The target is an acyltransferase from Enterobacterales.

Target sequence: MFIAKSVRVDIADSSKIILNDCYIGPETDLISYSGISIGKGSMVSWRVQFLDEDFHLVSYNDKKPKDGKITIGENCLIGNNVAINKGCIIADGCVVASHSVVNGVFLEKNCLIAGVPARVIKRNISWQH

Starting minibinder sequence: RRRYTFRVDDAEGLRLGDPLVILALPASATEEEIRAMADAVRRLARAAADRGRPVLVGVRSPDPDALERFLRRLR

The predicted pose of the binder on its target:
Amino acid sequence: MFIAKSVRVDIADSSKIILNDCYIGPETDLISYSGISIGKGSMVSWRVQFLDEDFHLVSYNDKKPKDGKITIGENCLIGNNVAINKGCIIADGCVVASHSVVNGVFLEKNCLIAGVPARVIKRNISWQH
Amino acid sequence: RRRYTFRVDDAEGLRLGDPLVILALPASATEEEIRAMADAVRRLARAAADRGRPVLVGVRSPDPDALERFLRRLR
Repeated sequence: MFIAKSVRVDIADSSKIILNDCYIGPETDLISYSGISIGKGSMVSWRVQFLDEDFHLVSYNDKKPKDGKITIGENCLIGNNVAINKGCIIADGCVVASHSVVNGVFLEKNCLIAGVPARVIKRNISWQH
Repeated sequence: RRRYTFRVDDAEGLRLGDPLVILALPASATEEEIRAMADAVRRLARAAADRGRPVLVGVRSPDPDALERFLRRLR
């Protein structure tokens, strides 16, 4: 497992961060109030932000309670300058394109996920370390 | 707001052989908070033993006295 230079960890006393034999690229921020887990073989590029808390309450009629924990599966590739937000789950073998904003739950393995906001754009993909 | 920030300052980065769990112990942690942290670490150690694989646990705190009290509870 490797954690590159200038990686920042902000962690609250009720949270834990679990890094399983993964690569964390330079200048990536792990900001955790609910929890962050990154699976084995996953590769997080540079200037990625994990943020599992909103800090400010936004209210609307159909808003539902949401577990804030972020879970990245095994053998994922997270492109540079991606934002991974509160409650995101990304299944094994997925690739998140650089500069995407990920707000949701992606349970299908081996997908290409991209956009602002991110969505599945290809299925049955692979990537090389 | 009980947060801890640290940054990897090593220009070559950090290379670790095992999974890492990062936990935070607040400044002026109470005995109950220290006990709860020690219990959490013991659960992680038991889970690691059940899997037959080590885990690295990094407990962070701005309060060295709280860390020392925590370490005593692990013994």

All structures and binding outcomes described here are computational predictions, and none has been measured.

The first step, T to H at position 5 of the binder, is predicted to impair binding severely. In the binder's first strand, T5 lies against target R8 and D10 and hydrogen bonds to D10. The histidine variant cannot be placed reliably on the target, perhaps because a ring fits poorly where a compact, hydroxyl-bearing side chain sat. The starting design remains the running best.

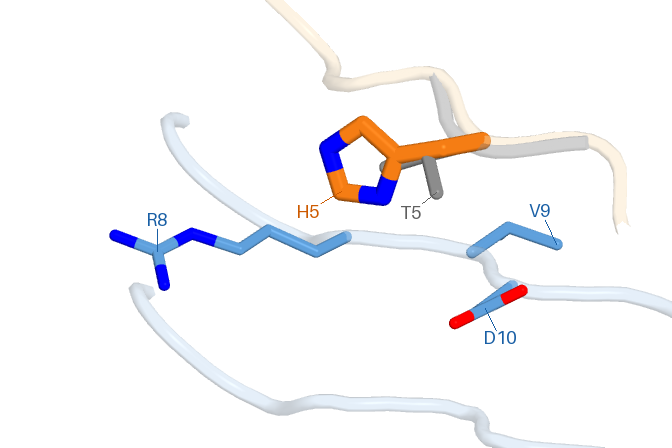
T to H at position 5, with the old side chain gray, the new one orange, and target R8, V9 and D10 blue. Here and below, any dashes link polar atoms that lie close in one sampled model; some don't hold up in repeat predictions, and the text doesn't count them.

With L to W at position 23, predicted binding is much weaker. L23, in the binder's third strand, rests against target K16, whose long hydrocarbon stem can accommodate a nonpolar neighbor. Tryptophan leaves the binding mode uncertain and may be too bulky for this spot, so leucine stays.

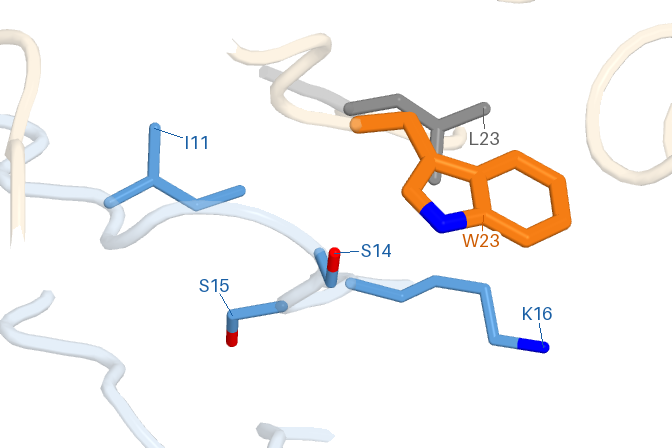
L to W at position 23, near target I11, S14, S15 and K16.

L to P at position 16 comes out far behind in the prediction and is discarded. In the binder's second strand, L16 both touches target M1 and hydrogen bonds to it backbone to backbone. Proline lacks an amide hydrogen and restricts the backbone, so disrupted strand pairing is a likely reason that no dependable complex emerges.

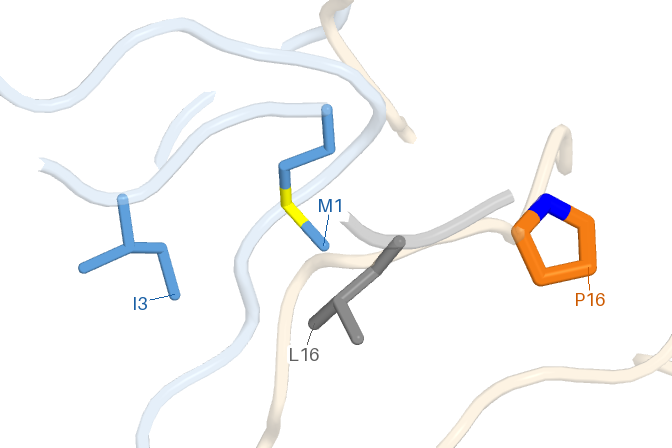
L to P at position 16, overlaid on the earlier design's pose beside target M1 and I3.

R to K at position 2 leaves predicted binding essentially unchanged. This binder loop residue keeps its backbone hydrogen bond with target D13 but loses the salt bridge to it, while binder R3 stops leaning on target D10. The salt bridge therefore seems to contribute little, and the mutation is not retained.

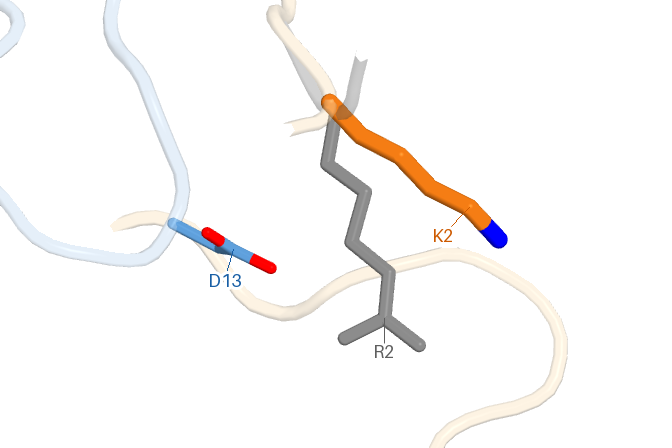
R to K at position 2, next to target D13.

R to E at position 53 comes out about level in the prediction. Binder R53 sits in a loop near the similarly charged target K40, whereas glutamate makes no persistent contact with the target. Relieving this apparent repulsion brings no evident benefit, and the starting design is still the running best.

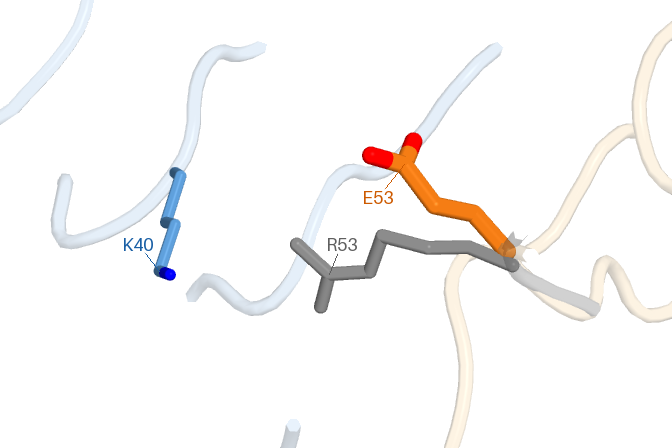
R to E at position 53, with target K40.

The next step combines T to S at position 5 with L to P at position 16, and is predicted to destabilize the complex greatly. The original residues engage target R8, D10 and M1, but the variant has no trustworthy bound arrangement and is dropped. Since the proline is very damaging alone, the effect of serine, which keeps threonine's hydroxyl, cannot be judged.

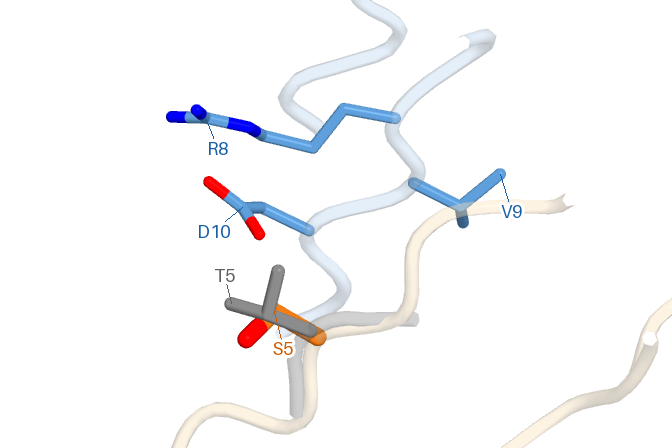
T to S at position 5, facing target R8, V9 and D10.

P to M at position 19, together with M to E at position 37, is predicted to improve binding. In the binder's third strand, methionine only grazes target M1, L19 and N20, as proline did. Position 37, in the first helix, goes from having no lasting target contact to forming a salt bridge with target K16.

Elsewhere, binder R1 and Y4 gain hydrogen bonds to target D13, and Y4 settles against target I11. Binder R2 loses its salt bridge, and binder I22 and A24 lose their packing with target I17 and I11, respectively. The new charge pair is a plausible source of the gain, but neither mutation is tested alone. Both enter the running best.

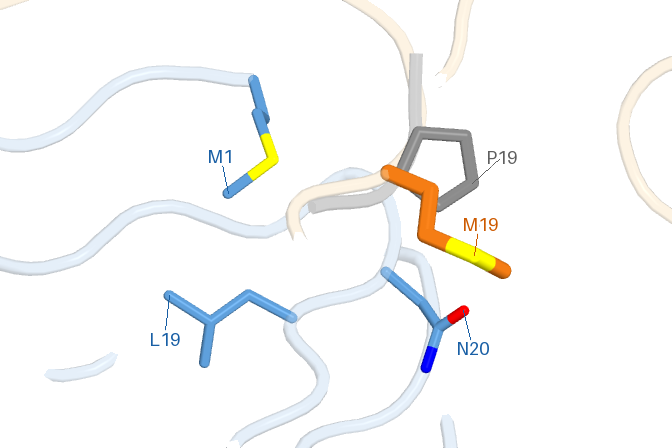
P to M at position 19, near target M1, L19 and N20.

R to Q at position 3 makes no appreciable difference to predicted binding and is not adopted. In the first strand, glutamine preserves arginine's contact with target D10 and Y33, including the hydrogen bond to Y33, and also hydrogen bonds to D10. A neutral polar side chain apparently serves as well here as a positive one.

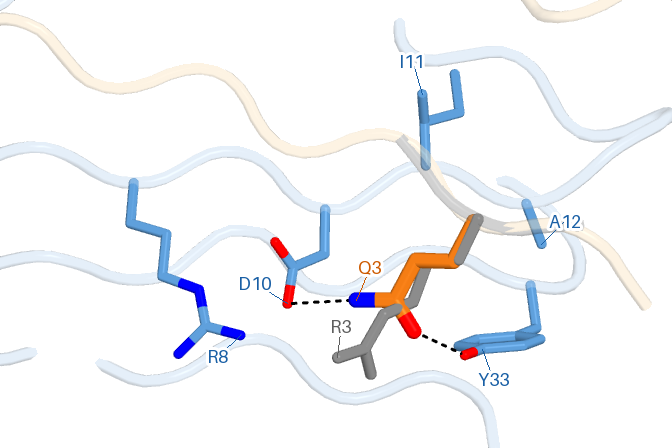
R to Q at position 3, among target R8, D10, I11, A12 and Y33.

When F to I at position 6 is paired with I to R at position 22, predicted binding is far weaker. Binder F6 and I22 both contact target V9, and I22 also reaches target I11. The variant cannot be positioned with confidence. Placing a charge on this hydrophobic patch is probably costly, although losing the phenyl ring may matter too. Neither mutation is kept.

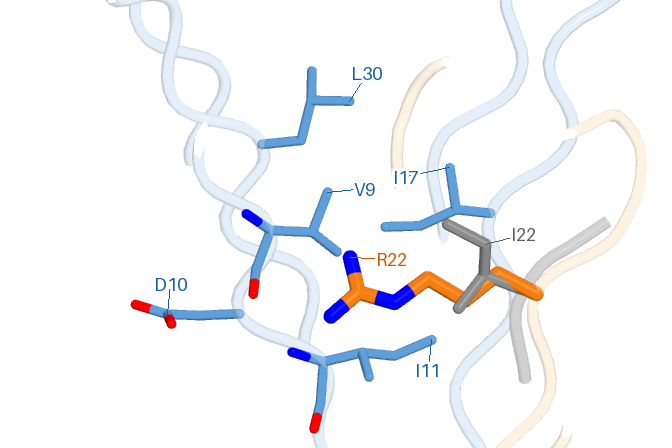
I to R at position 22, overlaid on the earlier design's pose with target V9, D10, I11, I17 and L30.

Y to F at position 4 is inferior by the score. Phenylalanine maintains the first strand's backbone pairing and packing with target I11, but lacks the hydroxyl and loses the hydrogen bond to target D13, which may explain the decline. Binder R3 also shifts its packing from target D10 to A12, while binder V8 and L44 lose touch with target K5 and I18. Tyrosine is retained.

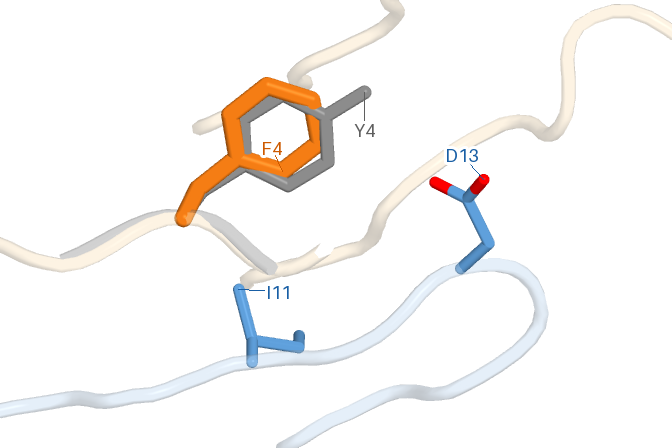
Y to F at position 4, beside target I11 and D13.

L to Y at position 14 is predicted to impair binding and is set aside. Either residue pairs the second strand's backbone with target I3. The only contact lost lies elsewhere, between binder L44 and target I18, so the local contacts do not explain the result.

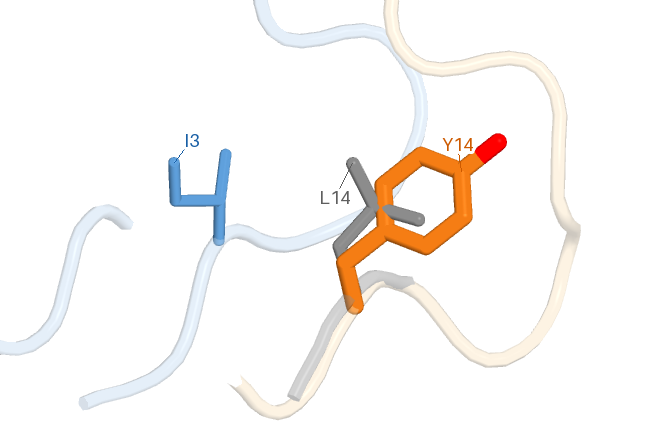
L to Y at position 14, alongside target I3.

L to A at position 23 falls far behind the running best in the prediction. Alanine merely brushes target I11, S15 and K16, giving up leucine's packing against K16. Binder V21 also loses contact with target I18, although binder A24 regains target I11. Taken with the tryptophan result, this suggests a need for an intermediate size, and leucine again stays.

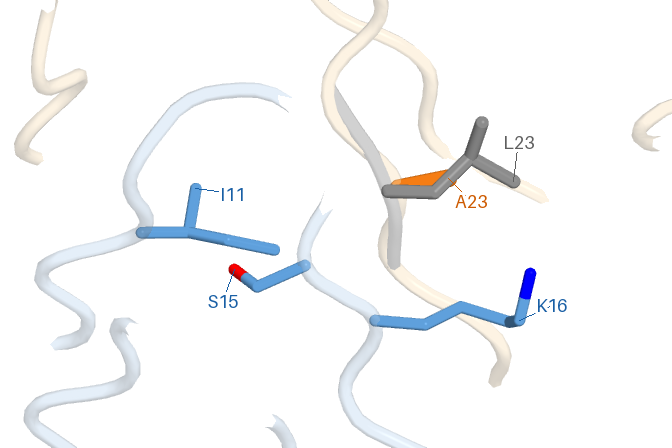
L to A at position 23, near target I11, S15 and K16.

Predicted binding is weaker with L to Y at position 20. In the third strand, tyrosine keeps leucine's contacts with target M1 and L19 and additionally reaches target I3. However, binder T5 and V8 lose packing with target D10 and K5, and binder R3 trades target D10 for A12. The larger ring may be accommodated at the first strand's expense, and it is not carried forward.

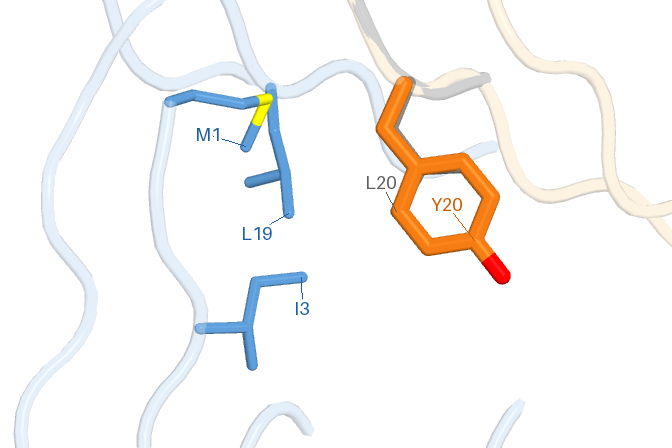
L to Y at position 20, with target M1, I3 and L19.

V to G at position 8 is predicted to destabilize the complex severely and is rejected. In the first strand, valine nestles against target A4 and K5 while its backbone pairs with target S6 and V7. Glycine removes the side chain and favors strands much less, which could explain why no well-defined complex is obtained.

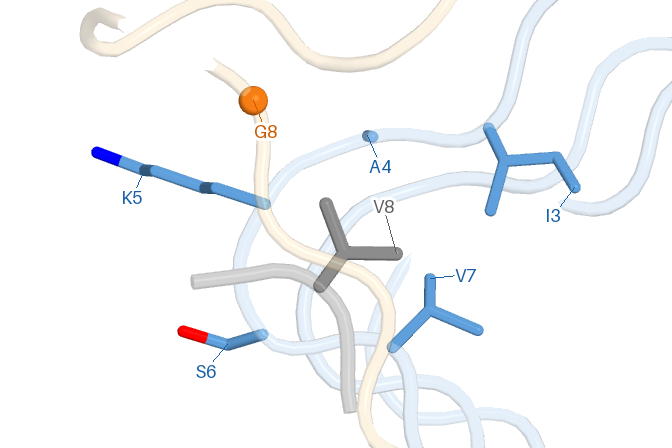
V to G at position 8, overlaid on the earlier design's pose with target I3, A4, K5, S6 and V7.

A to G at position 24 is far inferior by the score. Binder A24, in the third strand, forms backbone hydrogen bonds with target S14 and S15. Glycine could in principle do the same, yet the variant's placement is unreliable, suggesting that added flexibility undermines the pairing. Alanine remains.

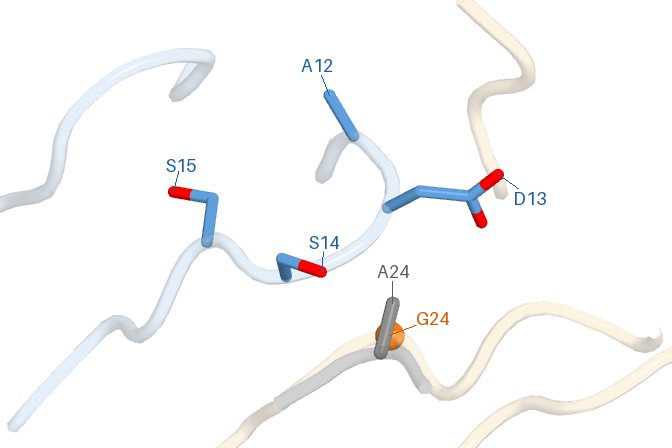
A to G at position 24, beside target A12, D13, S14 and S15.

A to R at position 49 comes out ahead in the prediction and joins the running best. This position lies in the binder's first helix, and neither residue makes sustained contact with the target. The contacts offer no explanation for the gain.

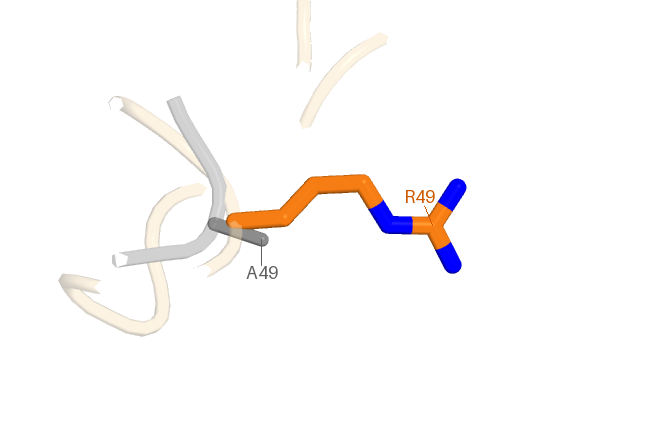
A to R at position 49, with no target residue close enough to be drawn.

With I to Y at position 22, predicted binding is stronger, and the mutation is kept. Like isoleucine, tyrosine lies against target V9 and I11 and pairs its backbone with target I17. Since the partners are unchanged, the reason is uncertain, but the aromatic ring may cover this hydrophobic patch more fully.

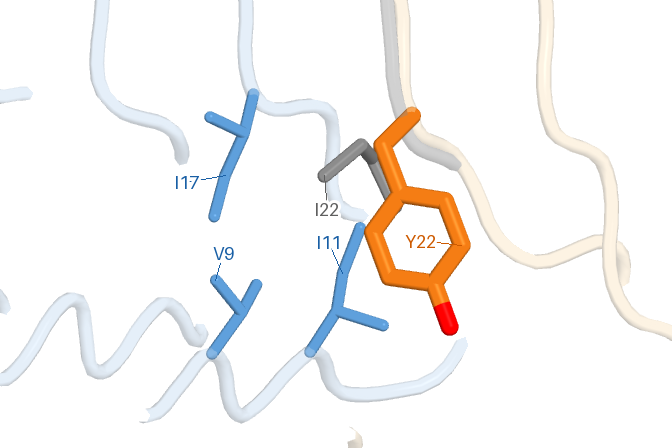
I to Y at position 22, facing target V9, I11 and I17.

The best design overall carries P to M at position 19, I to Y at position 22, M to E at position 37 and A to R at position 49. Its predicted binding is much stronger than that of the starting design, and its interface is modelled with confidence.

Final sequence: RRRYTFRVDDAEGLRLGDMLVYLALPASATEEEIRAEADAVRRLARAARDRGRPVLVGVRSPDPDALERFLRRLR

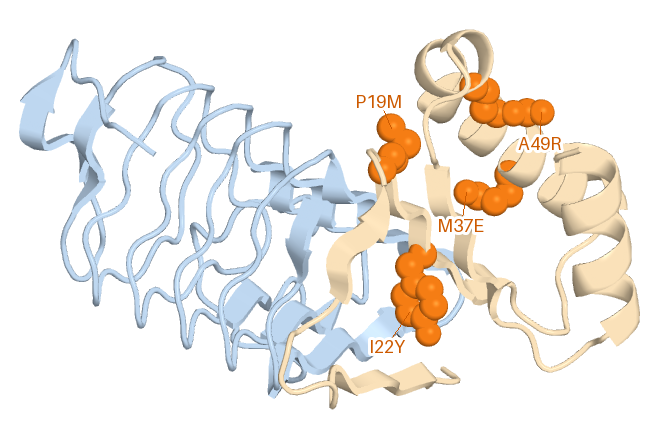
The whole final complex, with the target pale blue, the binder pale orange and side chains that differ from the start as orange spheres.

Against this target, the predictions favor a binder whose strands pair backbone to backbone with the target's N-terminal strands. Binder positions 4, 6 and 8 follow the target from I11 to S6, positions 14, 16 and 17 meet target I3 and M1, and positions 20, 22 and 24 follow it from L19 to S14. Proline at position 16 and glycine at 8 or 24 are strongly disfavored, probably because they disturb this pairing.

The preferred binder side chains are valine at position 8, leucine rather than tyrosine at 14 and 20, and a medium-sized nonpolar residue at 23, avoiding both alanine and tryptophan. The hydrophobic patch at target V9 and I11 suits binder F6 and Y22, and charge there is suspect, though untested alone. Binder Y4 is favored over phenylalanine near target D13, and T5 over histidine near target D10, while positions 2 and 3 tolerate the polar replacements tried. The predictions also favor binder E37, opposite target K16, in combination with M19, and arginine at position 49 for reasons the interface does not reveal.